The starting design was a nanobody directed at a ribonuclease P subunit p14-like protein from Centruroides. It sat against a mostly helical face of the target, which it met with its CDR loops and part of its framework.

Target sequence: MEFLEEASPYKDKEFCYLDVFLEFDRNYENEIDENHFKCIVVQALQQMFGIVGSAIDIDVLKYREEDRRAFLRCPGKKVEKVRIALTIFSSYENVNCCFRINKVTPDLTSLSKNT

Starting nanobody: QVQLVESGGGLVQAGGSLRLSCAASGRTFSIVATGWFRQAPGKEREIVGAINSRNGRTYYADSVRGRVTISRDYAQNTVYLQMNSLKPEDTAVYYCAATVRVRPGGSSGLTYNFYWGQGTQVTVSS

Backbone model:
């Protein structure tokens, strides 16, 4: 899902929302609760941007544990950094994984209509 | 510790092409991602793109998508930024940066450090 380059609606918005899944190969057996999921998102930001990445405000608004799906909120000015960090993230505790970003929107109601 | 040195910058005419290099030295096996960033005069530093060190997945900012390619030479510990169809708006200092996994004795806390190169100037004339 891509937006027009110069017309990105997210940079000028106070908040942006992301609908994401965390997917592992086939070997990650541990449960991931909401707090753990947020820690993984923060680790992805740190992995891409170091300690500066940990300063990006991320909120988990809703989390579904059975398929590791989350609705995230971040500052609109930071959404590009969040997108790249999640896109590049590829392993956790030596298990291959990836985030799948299903939707990025400045409108929270747009996000909830699709759950 | 990882050190990064950019090269390949210079003056180029609009419409031209340029390839930047980011050579890494030190504990390069710990690099998990390499990114390219740029900063034009009076503007904030912005991402251009990045590459995952393990699987080669790439990300490109919307402002440069279709005009740049990031690739890696594993034998040389070098990441490249190929830029095509350059515009005067691409004039900036270009930085590479790498994220390095730190493995402290315990398994807690911050596990990644971020290192910058010193930058290389790209000037695109009309």

Residues are numbered sequentially along each chain, not by an antibody scheme. All structures were modelled, and every effect on binding was judged from the modelled interface rather than measured.

CDR3 lay over the target's Q46, Q47, M48 and F49, while CDR2 reached its I84, T87, I88 and S90. In the framework, F37 and I47 rested on target F49 and I84, and D62 formed a salt bridge with target R83. Each variant was compared with the baseline, the best design up to that point.

The first variant combined L110P and F114E in CDR3. L110 had no steady target contact, whereas F114 lay against the target's M48 and F49. The pair was predicted to impair binding severely, and no reliable pose emerged. A carboxylate probably suited that greasy patch poorly, although proline could also have distorted the loop.

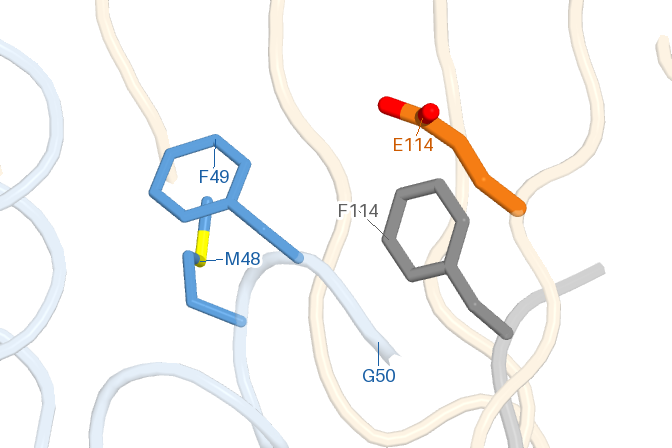
F114E beside target M48, F49 and G50, with the old side chain gray, the new one orange and target residues blue. Throughout, dashed lines are the polar contacts of just the one model drawn; the discussion ignores those that don't recur across predictions.

V32W and T99L came next. V32, in CDR1, touched target Q47, and T99, in CDR3, nestled against target Q47 and M48, hydrogen bonding to both backbones. This variant was expected to be a much weaker binder and could not be placed with confidence. Leucine lacks threonine's hydroxyl and tryptophan needs far more room than valine, so either could have been responsible.

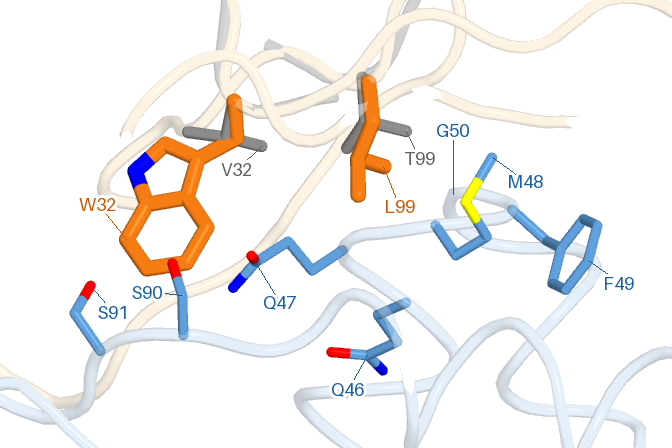
T99L and V32W overlaid on the baseline pose, near target Q46 to G50 and S90.

T58F was then paired with Y112H. T58, in CDR2, only grazed target I88, while Y112, in CDR3, leaned on target Q46 and Q47 and hydrogen bonded to the latter. The variant was predicted to bind worse, with an uncertain pose. Histidine may have been too short to stand in for tyrosine, but the added bulk at 58 was not tested separately.

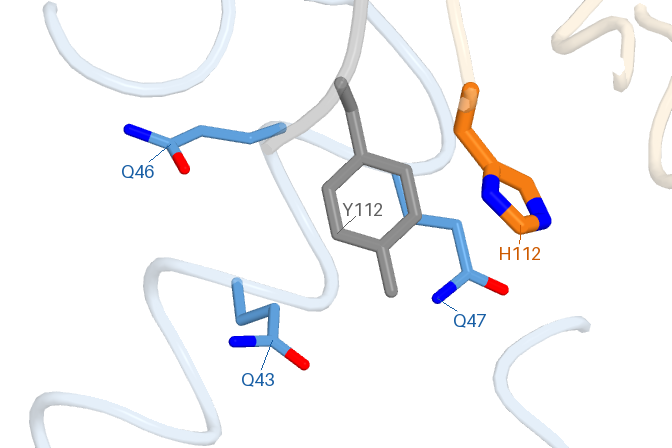
Y112H overlaid on the baseline pose, near target Q43, Q46 and Q47.

R57L changed a CDR2 arginine that hydrogen bonded to the backbone of target T87. This single edit was expected to hurt badly, leaving no dependable pose. Leucine has neither arginine's reach nor its hydrogen bond donors, which suggested that a polar link to the target backbone mattered here.

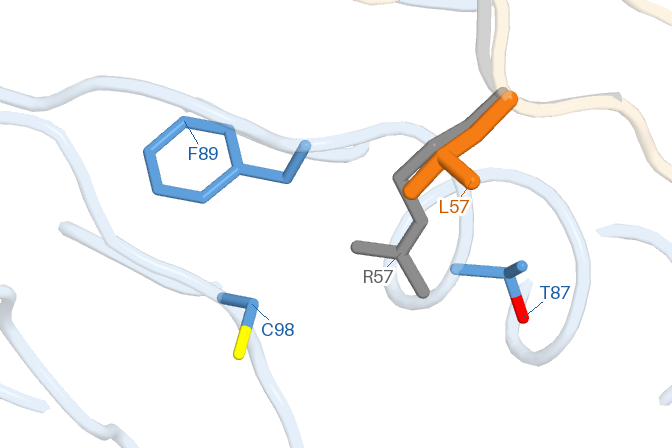
R57L overlaid on the baseline pose, near target T87, F89 and C98.

F114G removed the ring that covered target M48 and F49. The prediction was for far worse binding, and the model did not settle on a pose. Glycine presumably left the hydrophobic patch uncovered and may also have loosened CDR3.

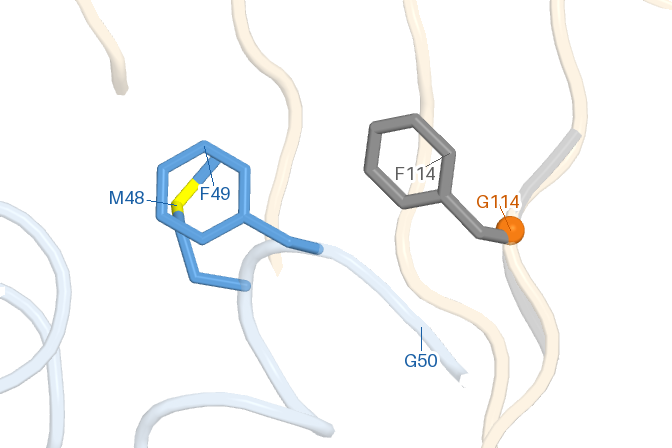
F114G overlaid on the baseline pose, near target M48, F49 and G50.

The next variant carried N52Y and R57T in CDR2. N52 rested on target I88 and hydrogen bonded to its backbone and to target S90, while R57 held the T87 backbone. Together the edits were predicted to impair binding greatly, with no trustworthy placement. Both altered side chains that bonded to the target backbone, so their effects could not be separated.

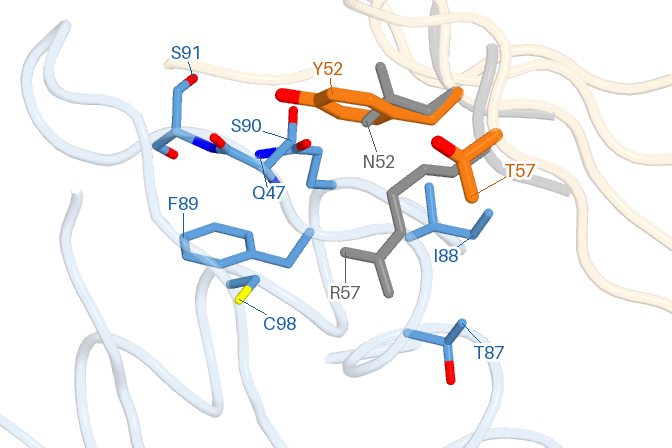
N52Y and R57T overlaid on the baseline pose, near target T87 to S91.

T58S and F114M altered the threonine that brushed target I88 and the phenylalanine on target M48 and F49. The result was expected to be a much stronger binder, and it became the baseline. S58 lightly touched target T87, M114 lay against target F49, and the binder's T99 lost its bond to the Q47 backbone. These contacts did not explain so large a gain, and neither edit was isolated. Unlike glutamate or glycine, however, methionine kept a sizeable hydrophobic group at 114, and its flexibility may have eased the fit.

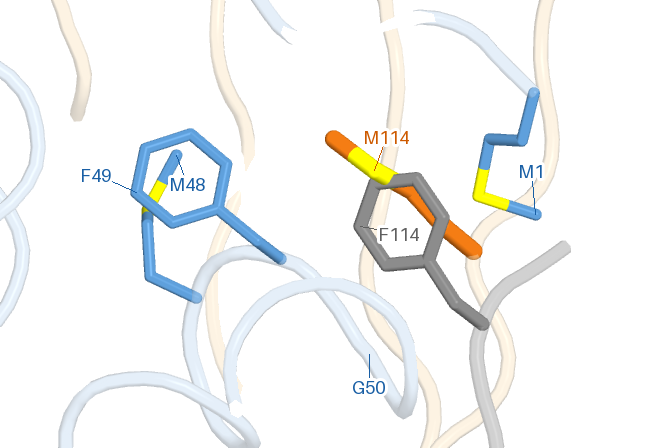
F114M beside target M1, M48, F49 and G50.

N55S shortened a CDR2 residue that made only glancing contact with target S90. It was predicted to improve binding and was carried forward. S55 hydrogen bonded to S90, probably because the shorter side chain placed its hydroxyl at a suitable distance.

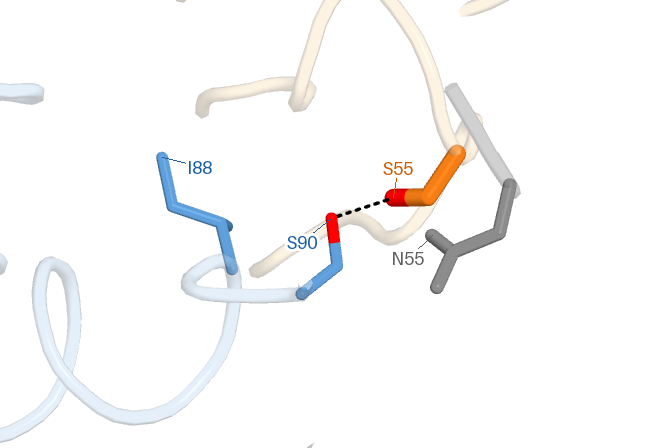
N55S beside target I88 and S90.

T99N replaced the threonine that still sat on target Q47 and M48 and bonded to the M48 backbone. This variant was predicted to bind far worse and had no convincing pose. Since the earlier leucine variant also fared poorly, neither polarity nor hydrophobicity alone seemed sufficient, and threonine's compact, branched shape with a hydroxyl may have been what fitted.

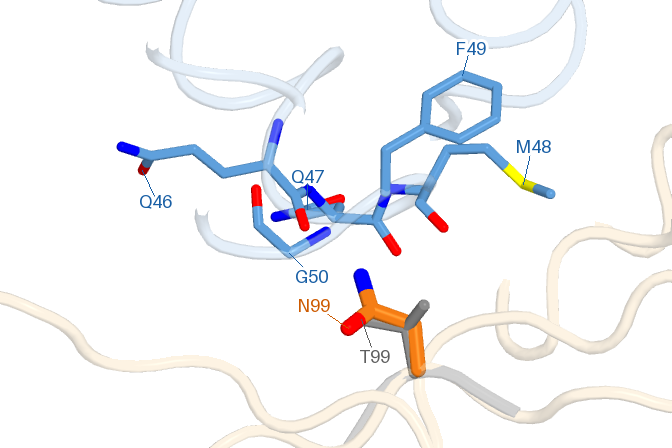
T99N overlaid on the baseline pose, near target Q46 to G50.

A50W enlarged a CDR2 alanine in contact with target M48. A much weaker binder was expected, and the pose became uncertain. The likely cause was crowding, because an indole can hardly fit a space shaped around a methyl group.

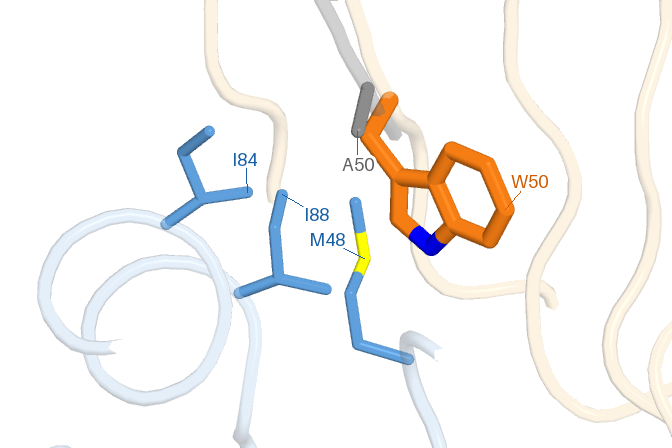
A50W beside target M48, I84 and I88.

R57Y returned to the arginine, which now lay along target T87 and I88 and bonded to the backbones of target F89 and C97. The edit was predicted to impair binding sharply. The nanobody shifted, with Y57 bonding to target R83 and touching target T87 and I101. Binder F37 gained contact with target M48 and I84, and A50 moved from M48 to I84, but V32 and A33 lost their hold on target Q47 and M48. Like leucine and threonine, tyrosine apparently could not reproduce arginine's backbone bonds.

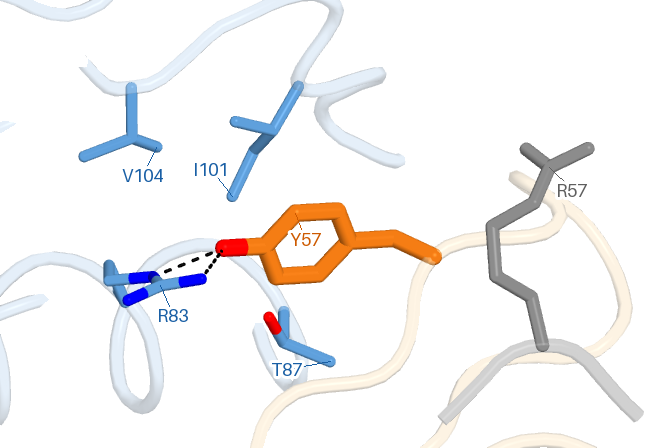
R57Y near target R83, T87, I101 and V104, with the old binder overlaid on the new pose.

G35F added a ring where a CDR1 glycine scarcely reached target M48. It was expected to hurt considerably. F35 did meet target M48 and F49, but the pose moved, breaking the contacts of binder A50, Y59 and T99 with target M48, R83 and Q47, respectively. The ring probably acted as a wedge, costing more than it added.

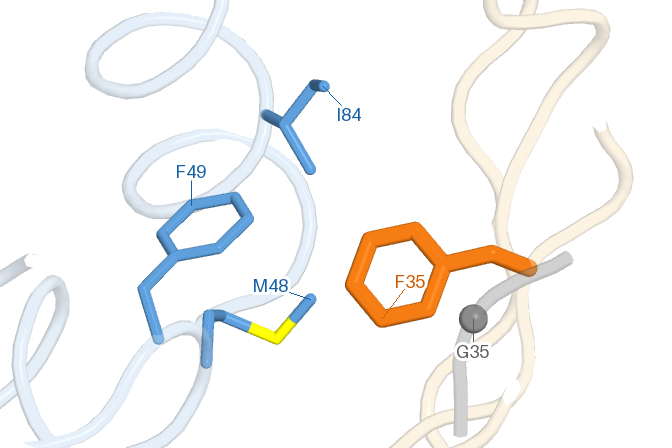
G35F beside target M48, F49 and I84.

N52F was combined with the reversion S55N. N52 bonded to target S90 and the I88 backbone, and S55 also bonded to S90. Far worse binding was predicted, without a reliable pose. The reversion undid an earlier gain, and phenylalanine could make none of asparagine's side-chain hydrogen bonds. An aromatic at 52 had again accompanied a large loss, though never as the only edit.

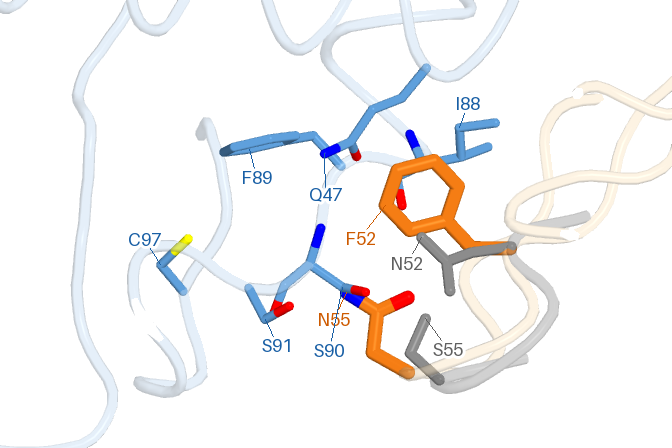
N52F and S55N overlaid on the baseline pose, near target I88 to S91 and C97.

A50M and Y59R changed the alanine on target M48 and a CDR2 tyrosine that lay across target R83, I84 and T87, hydrogen bonding to R83. The variant was expected to be a far weaker binder, and its placement was unresolved. Methionine may have crowded position 50, as tryptophan seemed to, while arginine would have brought a positive charge close to target R83.

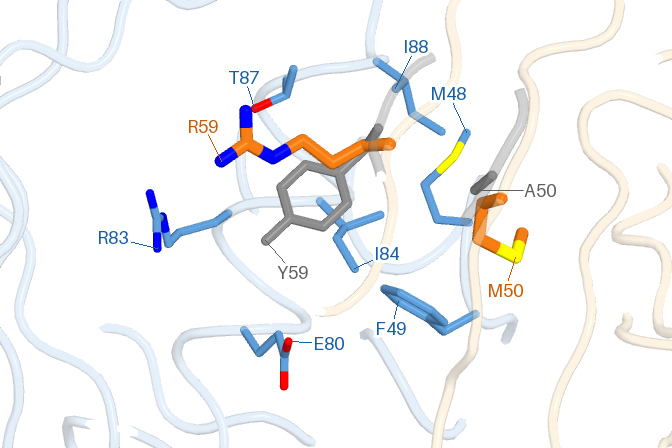
Y59R and A50M beside target M48, F49, E80, R83, I84, T87 and I88.

Y59D changed the same tyrosine, this time alongside N113L, at a CDR3 position with no lasting target contact. The pair was predicted to bind better and became the baseline. D59 formed a salt bridge with target R83, hydrogen bonded to target T87 and kept contact with I84. The backbones of binder Y60 and D62 gained bonds to target R83 and E80, respectively, although D62 also came near E80's like charge. Charge pairing at 59 was a plausible explanation, but L113, which stayed clear of the target, could have contributed indirectly.

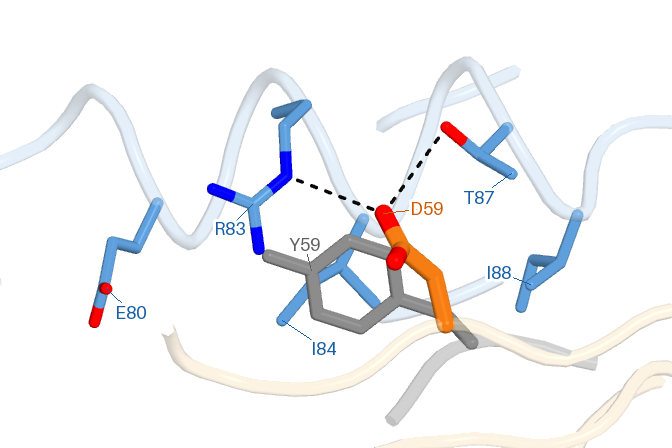
Y59D beside target E80, R83, I84, T87 and I88.

F29S replaced a CDR1 ring that had no persistent contact with the target. Predicted binding was essentially unchanged, and the baseline was retained. S29 made no steady contact either, consistent with a position outside the interface.

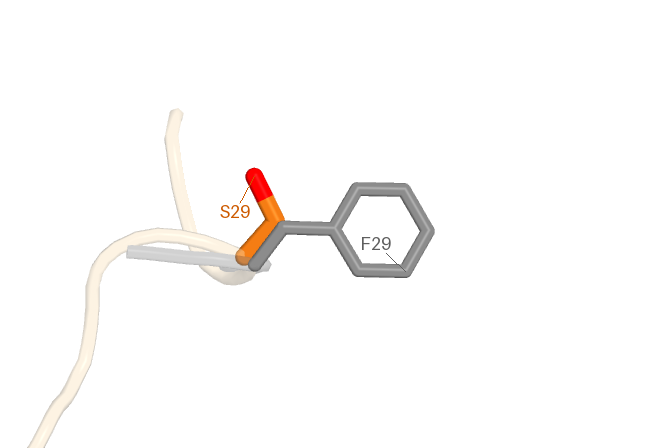
F29S, with no target residue close enough to be drawn.

The best design overall carried N55S, T58S, Y59D, N113L and F114M. It was predicted to bind far better than the starting nanobody, with a confidently modelled interface.

Final nanobody: QVQLVESGGGLVQAGGSLRLSCAASGRTFSIVATGWFRQAPGKEREIVGAINSRSGRSDYADSVRGRVTISRDYAQNTVYLQMNSLKPEDTAVYYCAATVRVRPGGSSGLTYLMYWGQGTQVTVSS

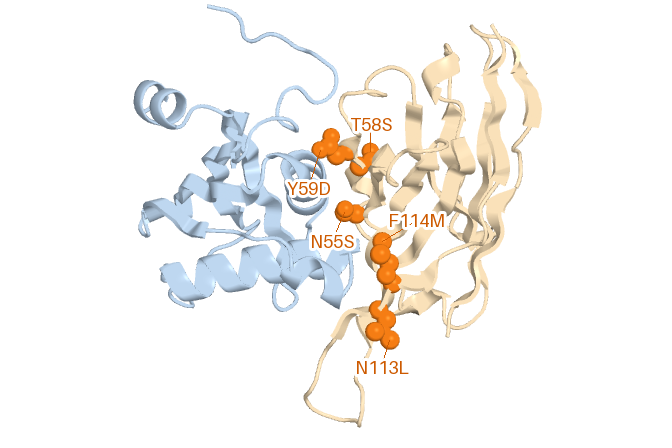
The final complex, with the target pale blue, the binder pale orange and side chains that differ from the start as orange spheres.

For this target, the predictions favored a close hydrophobic fit over its M48, F49 and I84, supplied by binder F37, I47 and M114, with small residues left at 35 and 50. Beside that patch, they favored threonine at 99 against the target's M48 backbone and tyrosine at 112 along its Q46 and Q47. The target's T87 to S90 stretch was best served by hydrogen bonding side chains, namely asparagine at 52, serine at 55 and especially arginine at 57. Its R83 was matched by aspartates at binder positions 59 and 62.

The predictions argued against bulk at 35 or 50, glycine at 114, and each replacement tried for R57 or T99. Less certainly, because the evidence came from paired edits, they also disfavored aromatics at 52, a negative charge at 114 and a positive charge facing target R83.